# Designing a nanobody against a mixed polar and nonpolar helical surface

A surface that intersperses charged and hydrocarbon side chains poses a chemical dilemma: covering its nonpolar parts releases water, but burying a neighbouring charge without a partner is costly. The largely helical site considered here is of this kind, and belongs to the pentacotripeptide-repeat region of a PRORP domain-containing protein from Manihot esculenta. All structures and outcomes below are computational predictions, not experimental measurements.

Target sequence: MEESQLKPDLVTYSILINGMCKAGKINDAKELFSSLFENGLQPDVYVYSTIMKGLCQQGLMDEAYKVFKDMEKVGCLPNNCCYNIIIQGFLKHEDLPKASELIIEMVDKGFSADAATTELVVHLSLNNDLILRLLKVLARI

Starting nanobody: DVQLQASGGGSVQAGGSLRLSCVASQNVEDMPFVGWYRQVPGSQRERVALILGDSISYAGSVEGRFTISRDNAKNSIYLQMNNLKPEDSAVYYCRAFSDFDYWGQGTQVTVSS

Numbering runs sequentially along each chain, without an antibody scheme. Each trial modifies the incumbent, the best design so far, and is compared with it. Substitutions are always in the binder, mainly in its loops CDR1, CDR2 and CDR3.

## 1. Position 55

The first trial changes S to I at position 55 in CDR2, where the serine rests against target P97. The substitution is predicted to be strongly deleterious, and the starting design remains the incumbent. No reliable pose emerges, so the cause is uncertain, although a branched side chain may fit poorly here.

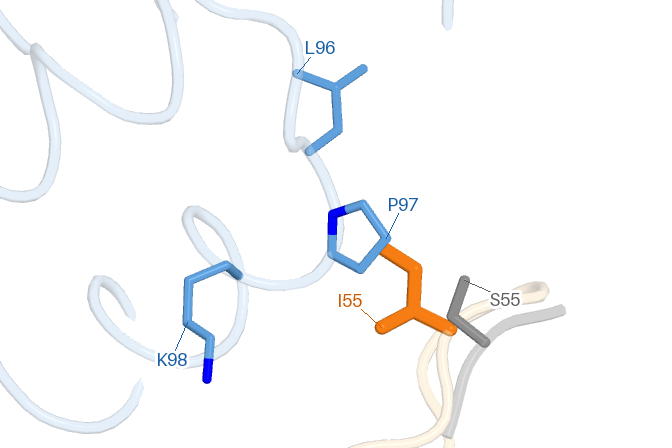
S to I at position 55, overlaid on the earlier pose near target L96, P97 and K98, with the old side chain gray, the new one orange and target residues blue. Only one of the repeated predictions is pictured each time, with dashes for its possible hydrogen bonds; the text follows the consensus of the predictions, so the two can differ.

## 2. Positions 32, 53 and 98

This trial combines P to F at position 32 (CDR1), G to Q at 53 (CDR2) and S to D at 98 (CDR3). The proline lies against target R133, while the glycine and serine only graze target L130 and K136, respectively.

The variant ranks higher, and all three substitutions are carried forward. Binder F32 spreads over target L130, R133, L134 and V137, as its neighbour F33 gives up L130 and L134. Binder Q53 meets target L130, whereas D98 stays peripheral. Better coverage of the nonpolar patch is a plausible explanation, but no substitution can be credited individually.

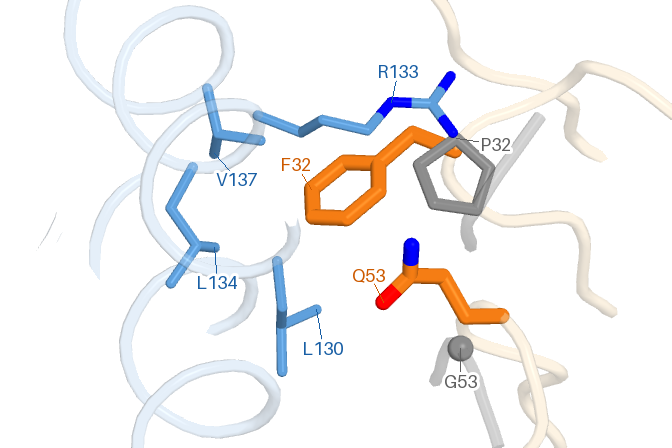
P to F at position 32 and G to Q at 53, with target L130, R133, L134 and V137.

## 3. Position 97

In CDR3, F to Y at position 97 adds a hydroxyl to a ring that contacts target K136 and V137. The change is predicted to be neutral and is not retained. The tyrosine keeps V137 and exchanges K136 for R140, suggesting that there is room for a polar group here but little reward.

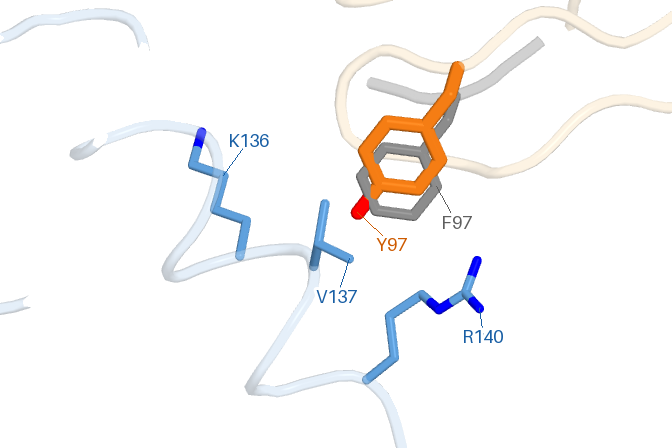
F to Y at position 97, with target K136, V137 and R140.

## 4. Positions 32, 52 and 95

The substitutions are F to P at position 32, L to V at 52 (CDR2) and R to Y at 95 (CDR3). The phenylalanine covers the nonpolar patch, the leucine touches target S100 and L130, and the arginine forms a salt bridge with target D108 while lying near the like-charged R140.

This design ranks far lower and cannot be placed with confidence. Reduced nonpolar bulk and the removal of a charge partner could both contribute, but their effects are inseparable.

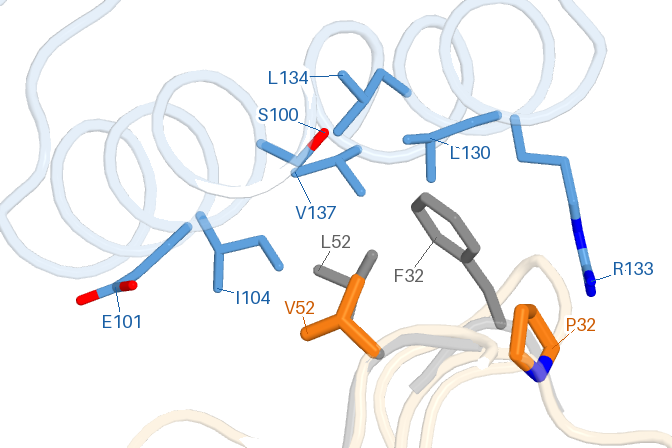
F to P at position 32 and L to V at 52, overlaid on the earlier pose with target S100, E101, I104, L130, R133, L134 and V137.

## 5. Position 32

Here F to D at position 32 puts a carboxylate in place of the ring lying on target L130, R133, L134 and V137. The predicted effect is neutral, so the phenylalanine stays. The aspartate forms salt bridges with target R133 and K136, while binder D30 loses its backbone hydrogen bond to R133. Charge pairing apparently offsets the lost packing, because basic residues border the patch.

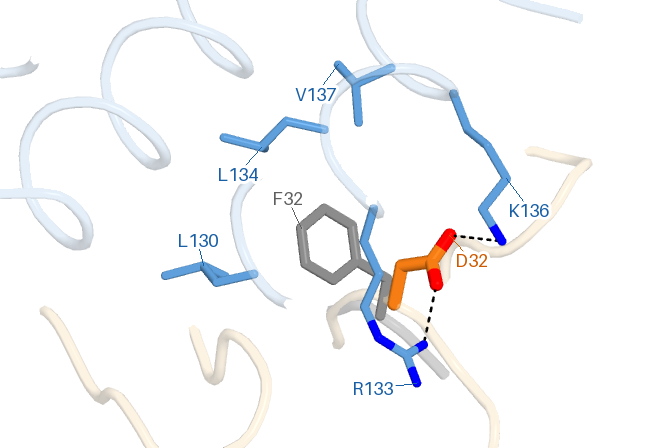
F to D at position 32, with target L130, R133, L134, K136 and V137.

## 6. Positions 52, 97 and 101

This trial makes L to M at position 52, F to L at 97 and D to R at 101 (CDR3). The original residues respectively contact target S100 and L130, lie on K136 and V137, and pair with R140.

The combination is predicted to be deleterious and is discarded. The pose shifts: the methionine meets target P97 and E101, the new leucine moves to I104, and binder F32 leaves L134 and V137. Charge reversal also removes the bridge to target R140, a possible cost that this trial does not isolate.

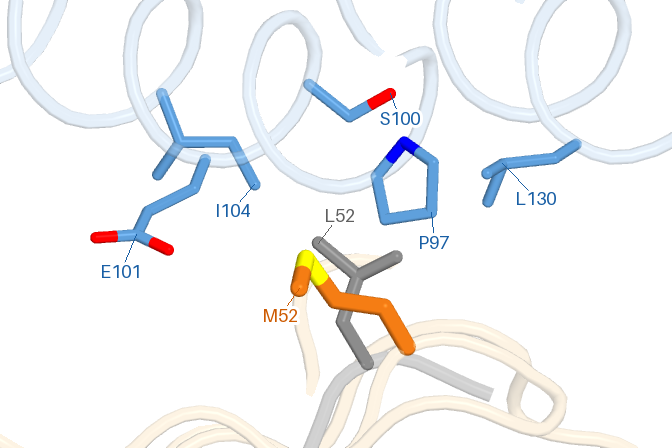
L to M at position 52, with target P97, S100, E101, I104 and L130.

## 7. Position 97

F to S at position 97 removes the ring that lies against target K136 and V137. The ranking is essentially unchanged, and the incumbent stands. Both the serine and the backbone of binder D98 hydrogen-bond to target R140. Polar contacts seem able to replace the packing, so this position need not be aromatic.

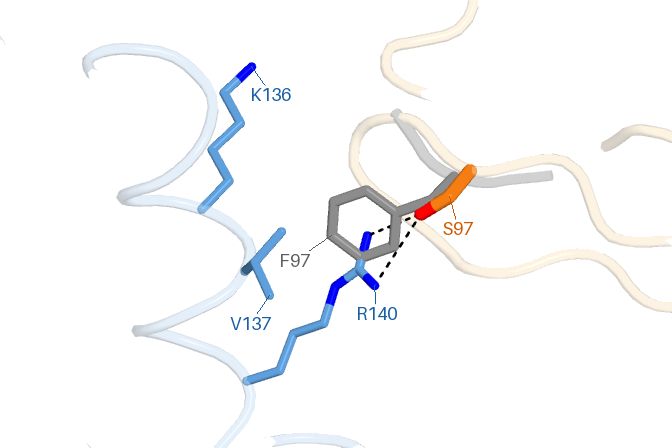
F to S at position 97, with target K136, V137 and R140.

## 8. Positions 53, 55 and 100

Q to R at position 53 accompanies S to L at 55 and F to G at 100 (CDR3). The glutamine rests on target L130, the serine now only brushes P97, and the phenylalanine has no persistent target contact.

The variant ranks lower and is dropped. The arginine keeps L130 and bridges to target D129, but also approaches the positive R133, while the leucine settles against P97. Repulsion, extra bulk at position 55 or a more flexible CDR3 might outweigh the added contacts.

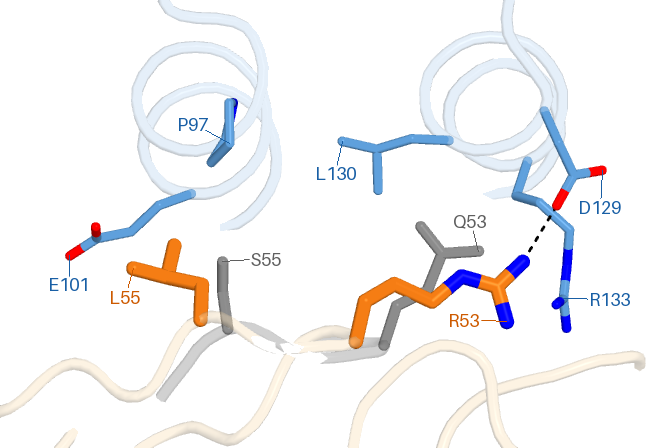
Q to R at position 53 and S to L at 55, with target P97, E101, D129, L130 and R133.

## 9. Position 57

S to T at position 57 adds a methyl group to a CDR2 residue that barely reaches target E101. The prediction is deleterious, and serine is kept. The threonine lies against E101, while binder framework residue R47 loses its packing on that glutamate. The methyl may therefore disturb a more useful neighbouring contact.

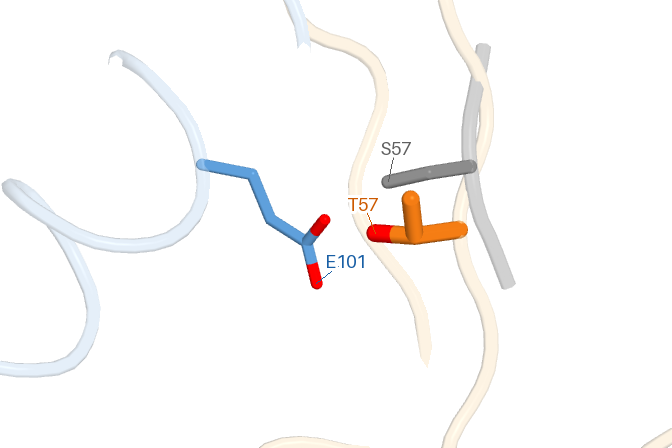
S to T at position 57, with target E101.

## 10. Positions 33, 55 and 97

The trial joins F to W at position 33 (CDR1), S to G at 55 and F to M at 97. Beforehand, these residues respectively contact target I104, skim P97, and cover K136 and V137.

The design ranks far lower, with no dependable pose. Since position 97 tolerates both tyrosine and serine, suspicion falls more on the bulky tryptophan or the flexible glycine, though neither is tested alone.

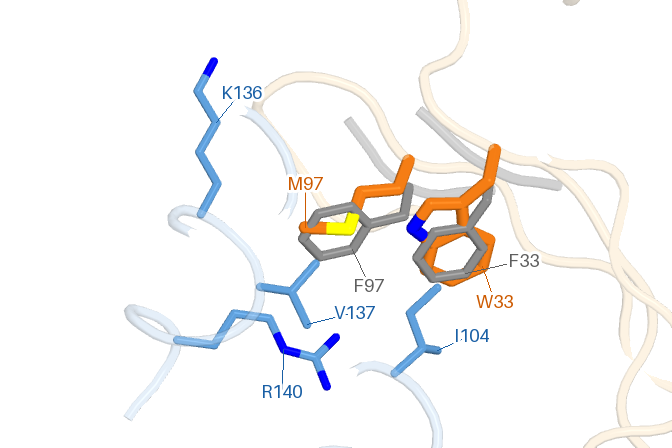
F to M at position 97 and F to W at 33, with target I104, K136, V137 and R140.

## 11. Positions 30, 98 and 101

D to S at position 30 (CDR1) is combined with D to E at both 98 and 101. These aspartates respectively make a backbone hydrogen bond to target R133, graze K136, and pair with R140.

Together the substitutions are predicted to be neutral, and none is adopted. Serine preserves the backbone bond. Binder E98 reaches target R133 and K136, while binder E101 keeps R140 but nears the acidic D108. That repulsion may cancel the gain, or exposed salt bridges may simply add little.

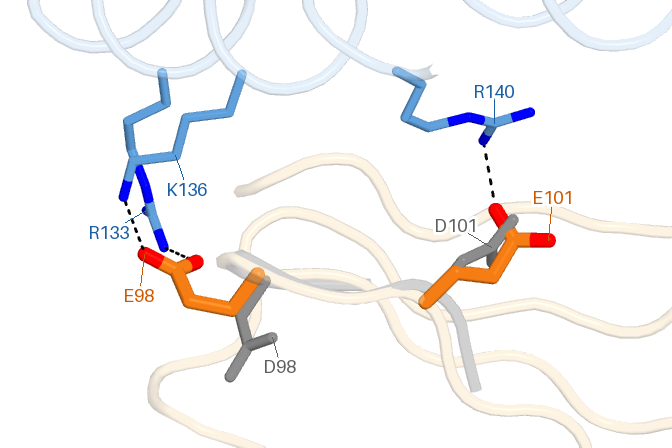
D to E at positions 101 and 98, with target R133, K136 and R140.

## 12. Positions 32, 50 and 99

The substitutions are F to I at position 32, L to I at 50 (CDR2) and D to L at 99 (CDR3). The ring covers the nonpolar patch, the leucine scarcely touches target I104, and the aspartate pairs with target K136.

The predicted result is strongly deleterious, leaving the incumbent in place. Binder I32 contacts target R133 and K136 but abandons the patch, I50 remains marginal, and L99 touches K136 without balancing its charge. Binder D30 also loses its backbone bond. Unlike in trial 5, the lost packing brings no compensating salt bridges, which may explain the difference.

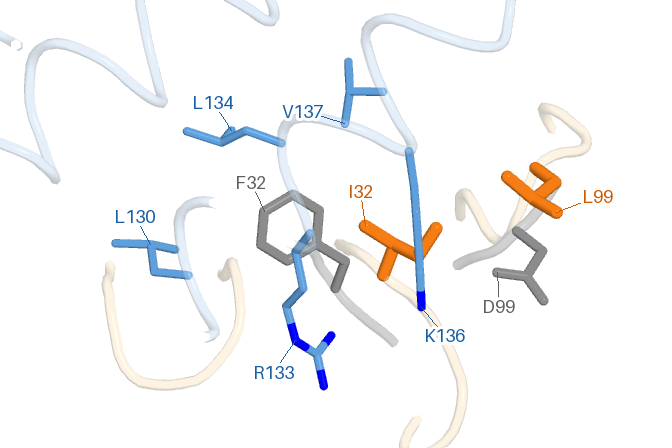
F to I at position 32 and D to L at 99, with target L130, R133, L134, K136 and V137.

## 13. Positions 31, 52 and 97

M to W at position 31 (CDR1) joins L to F at 52 and F to S at 97. The methionine grazes target R133, the leucine meets S100 and L130, and the phenylalanine lies on K136 and V137.

This variant ranks far lower and is set aside. The tryptophan gains no substantial contact, binder F52 touches target S100 and E101, and the serine again bonds to R140. Because that serine is neutral alone, one or both new aromatic residues are probably responsible, though the contacts do not show how.

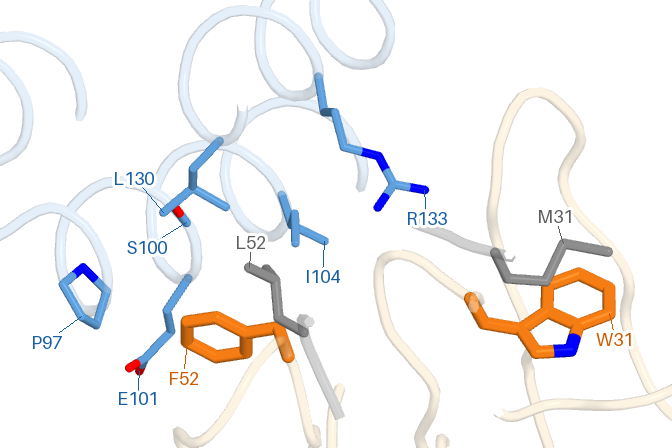
L to F at position 52 and M to W at 31, with target P97, S100, E101, I104, L130 and R133.

## 14. Position 52

L to I at position 52 moves the branch point of the side chain touching target S100 and L130. The substitution is predicted to be beneficial and enters the incumbent. Isoleucine leaves L130 and fits against target S100, E101 and I104, while binder L50 gains I104 and S55 regains P97.

Shape probably matters, since the two isomers are similarly hydrophobic. Binder framework residue Y37 also hydrogen-bonds to target D108, but this bond appears in lower-ranking designs too and is unlikely to explain the gain alone.

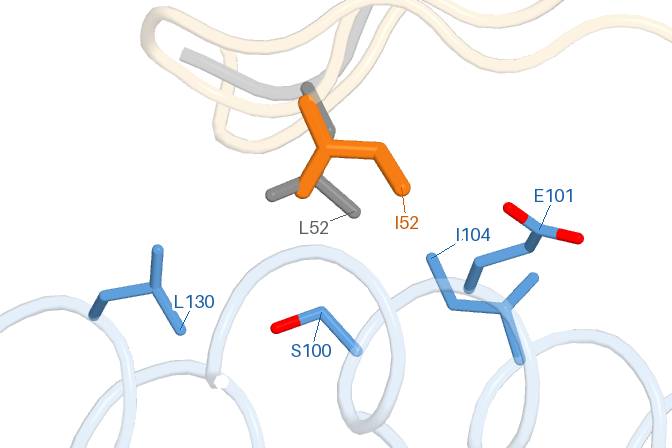
L to I at position 52, with target S100, E101, I104 and L130.

## 15. Position 32

F to Y at position 32 adds a hydroxyl to the ring, which now contacts target R133, L134 and V137. The design ranks far lower, so phenylalanine remains. The tyrosine hydrogen-bonds to target D129 and lies along D129, L130 and R133, while binder L50 loses I104. The hydroxyl seems to draw the ring away from L134 and V137, without the charge pairing that aspartate offers.

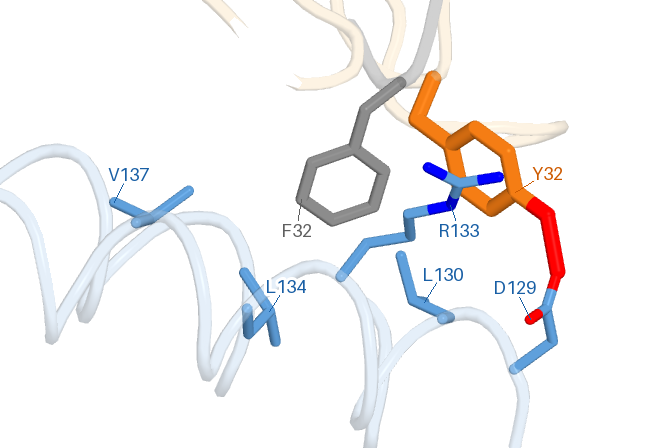
F to Y at position 32, with target D129, L130, R133, L134 and V137.

## 16. Position 52

I to D at position 52 places an acid where isoleucine meets target S100, E101 and I104. This is predicted to be strongly deleterious, and no credible pose is found. A carboxylate would presumably sacrifice the nonpolar contact with I104 and repel target E101.

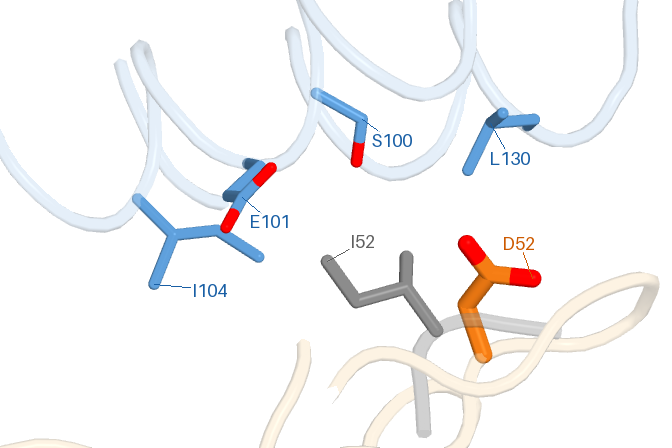
I to D at position 52, with target S100, E101, I104 and L130.

## What the target asks of a binder

The best design is that of trial 14, carrying F32, I52, Q53 and D98. It ranks far higher than the start, and its predicted interface is moderately confident.

Final sequence: DVQLQASGGGSVQAGGSLRLSCVASQNVEDMFFVGWYRQVPGSQRERVALIIQDSISYAGSVEGRFTISRDNAKNSIYLQMNNLKPEDSAVYYCRAFDDFDYWGQGTQVTVSS

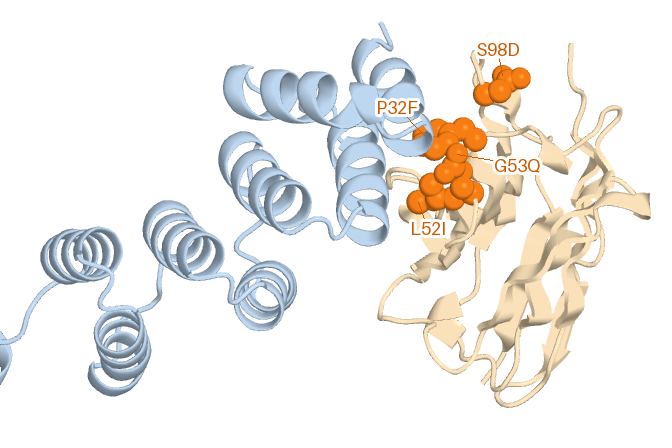
The final complex, with the target pale blue, the binder pale orange and side chains that differ from the start as orange spheres.

The predictions favor nonpolar coverage of two areas. Binder F32 lies over target L134 and V137, with Q53 on nearby L130, while binder F33, L50 and I52 gather around target I104. Isoleucine is preferred at position 52. Position 32 suits phenylalanine, although aspartate is comparable in the earlier background. Position 97 is permissive, accepting phenylalanine, tyrosine or serine.

Around these areas, the favored design matches charges: binder R47 with target E101, R95 with target D108, D99 with target K136, and D101 with target R140. These pairs are not tested individually, and additional salt bridges do not reliably improve the ranking.

The predictions favor keeping serine at binder positions 55 and 57, and avoiding tyrosine at 32 and aspartate at 52. Tryptophan at 31 or 33 and phenylalanine at 52 are also suspect, though seen only in combination with other substitutions.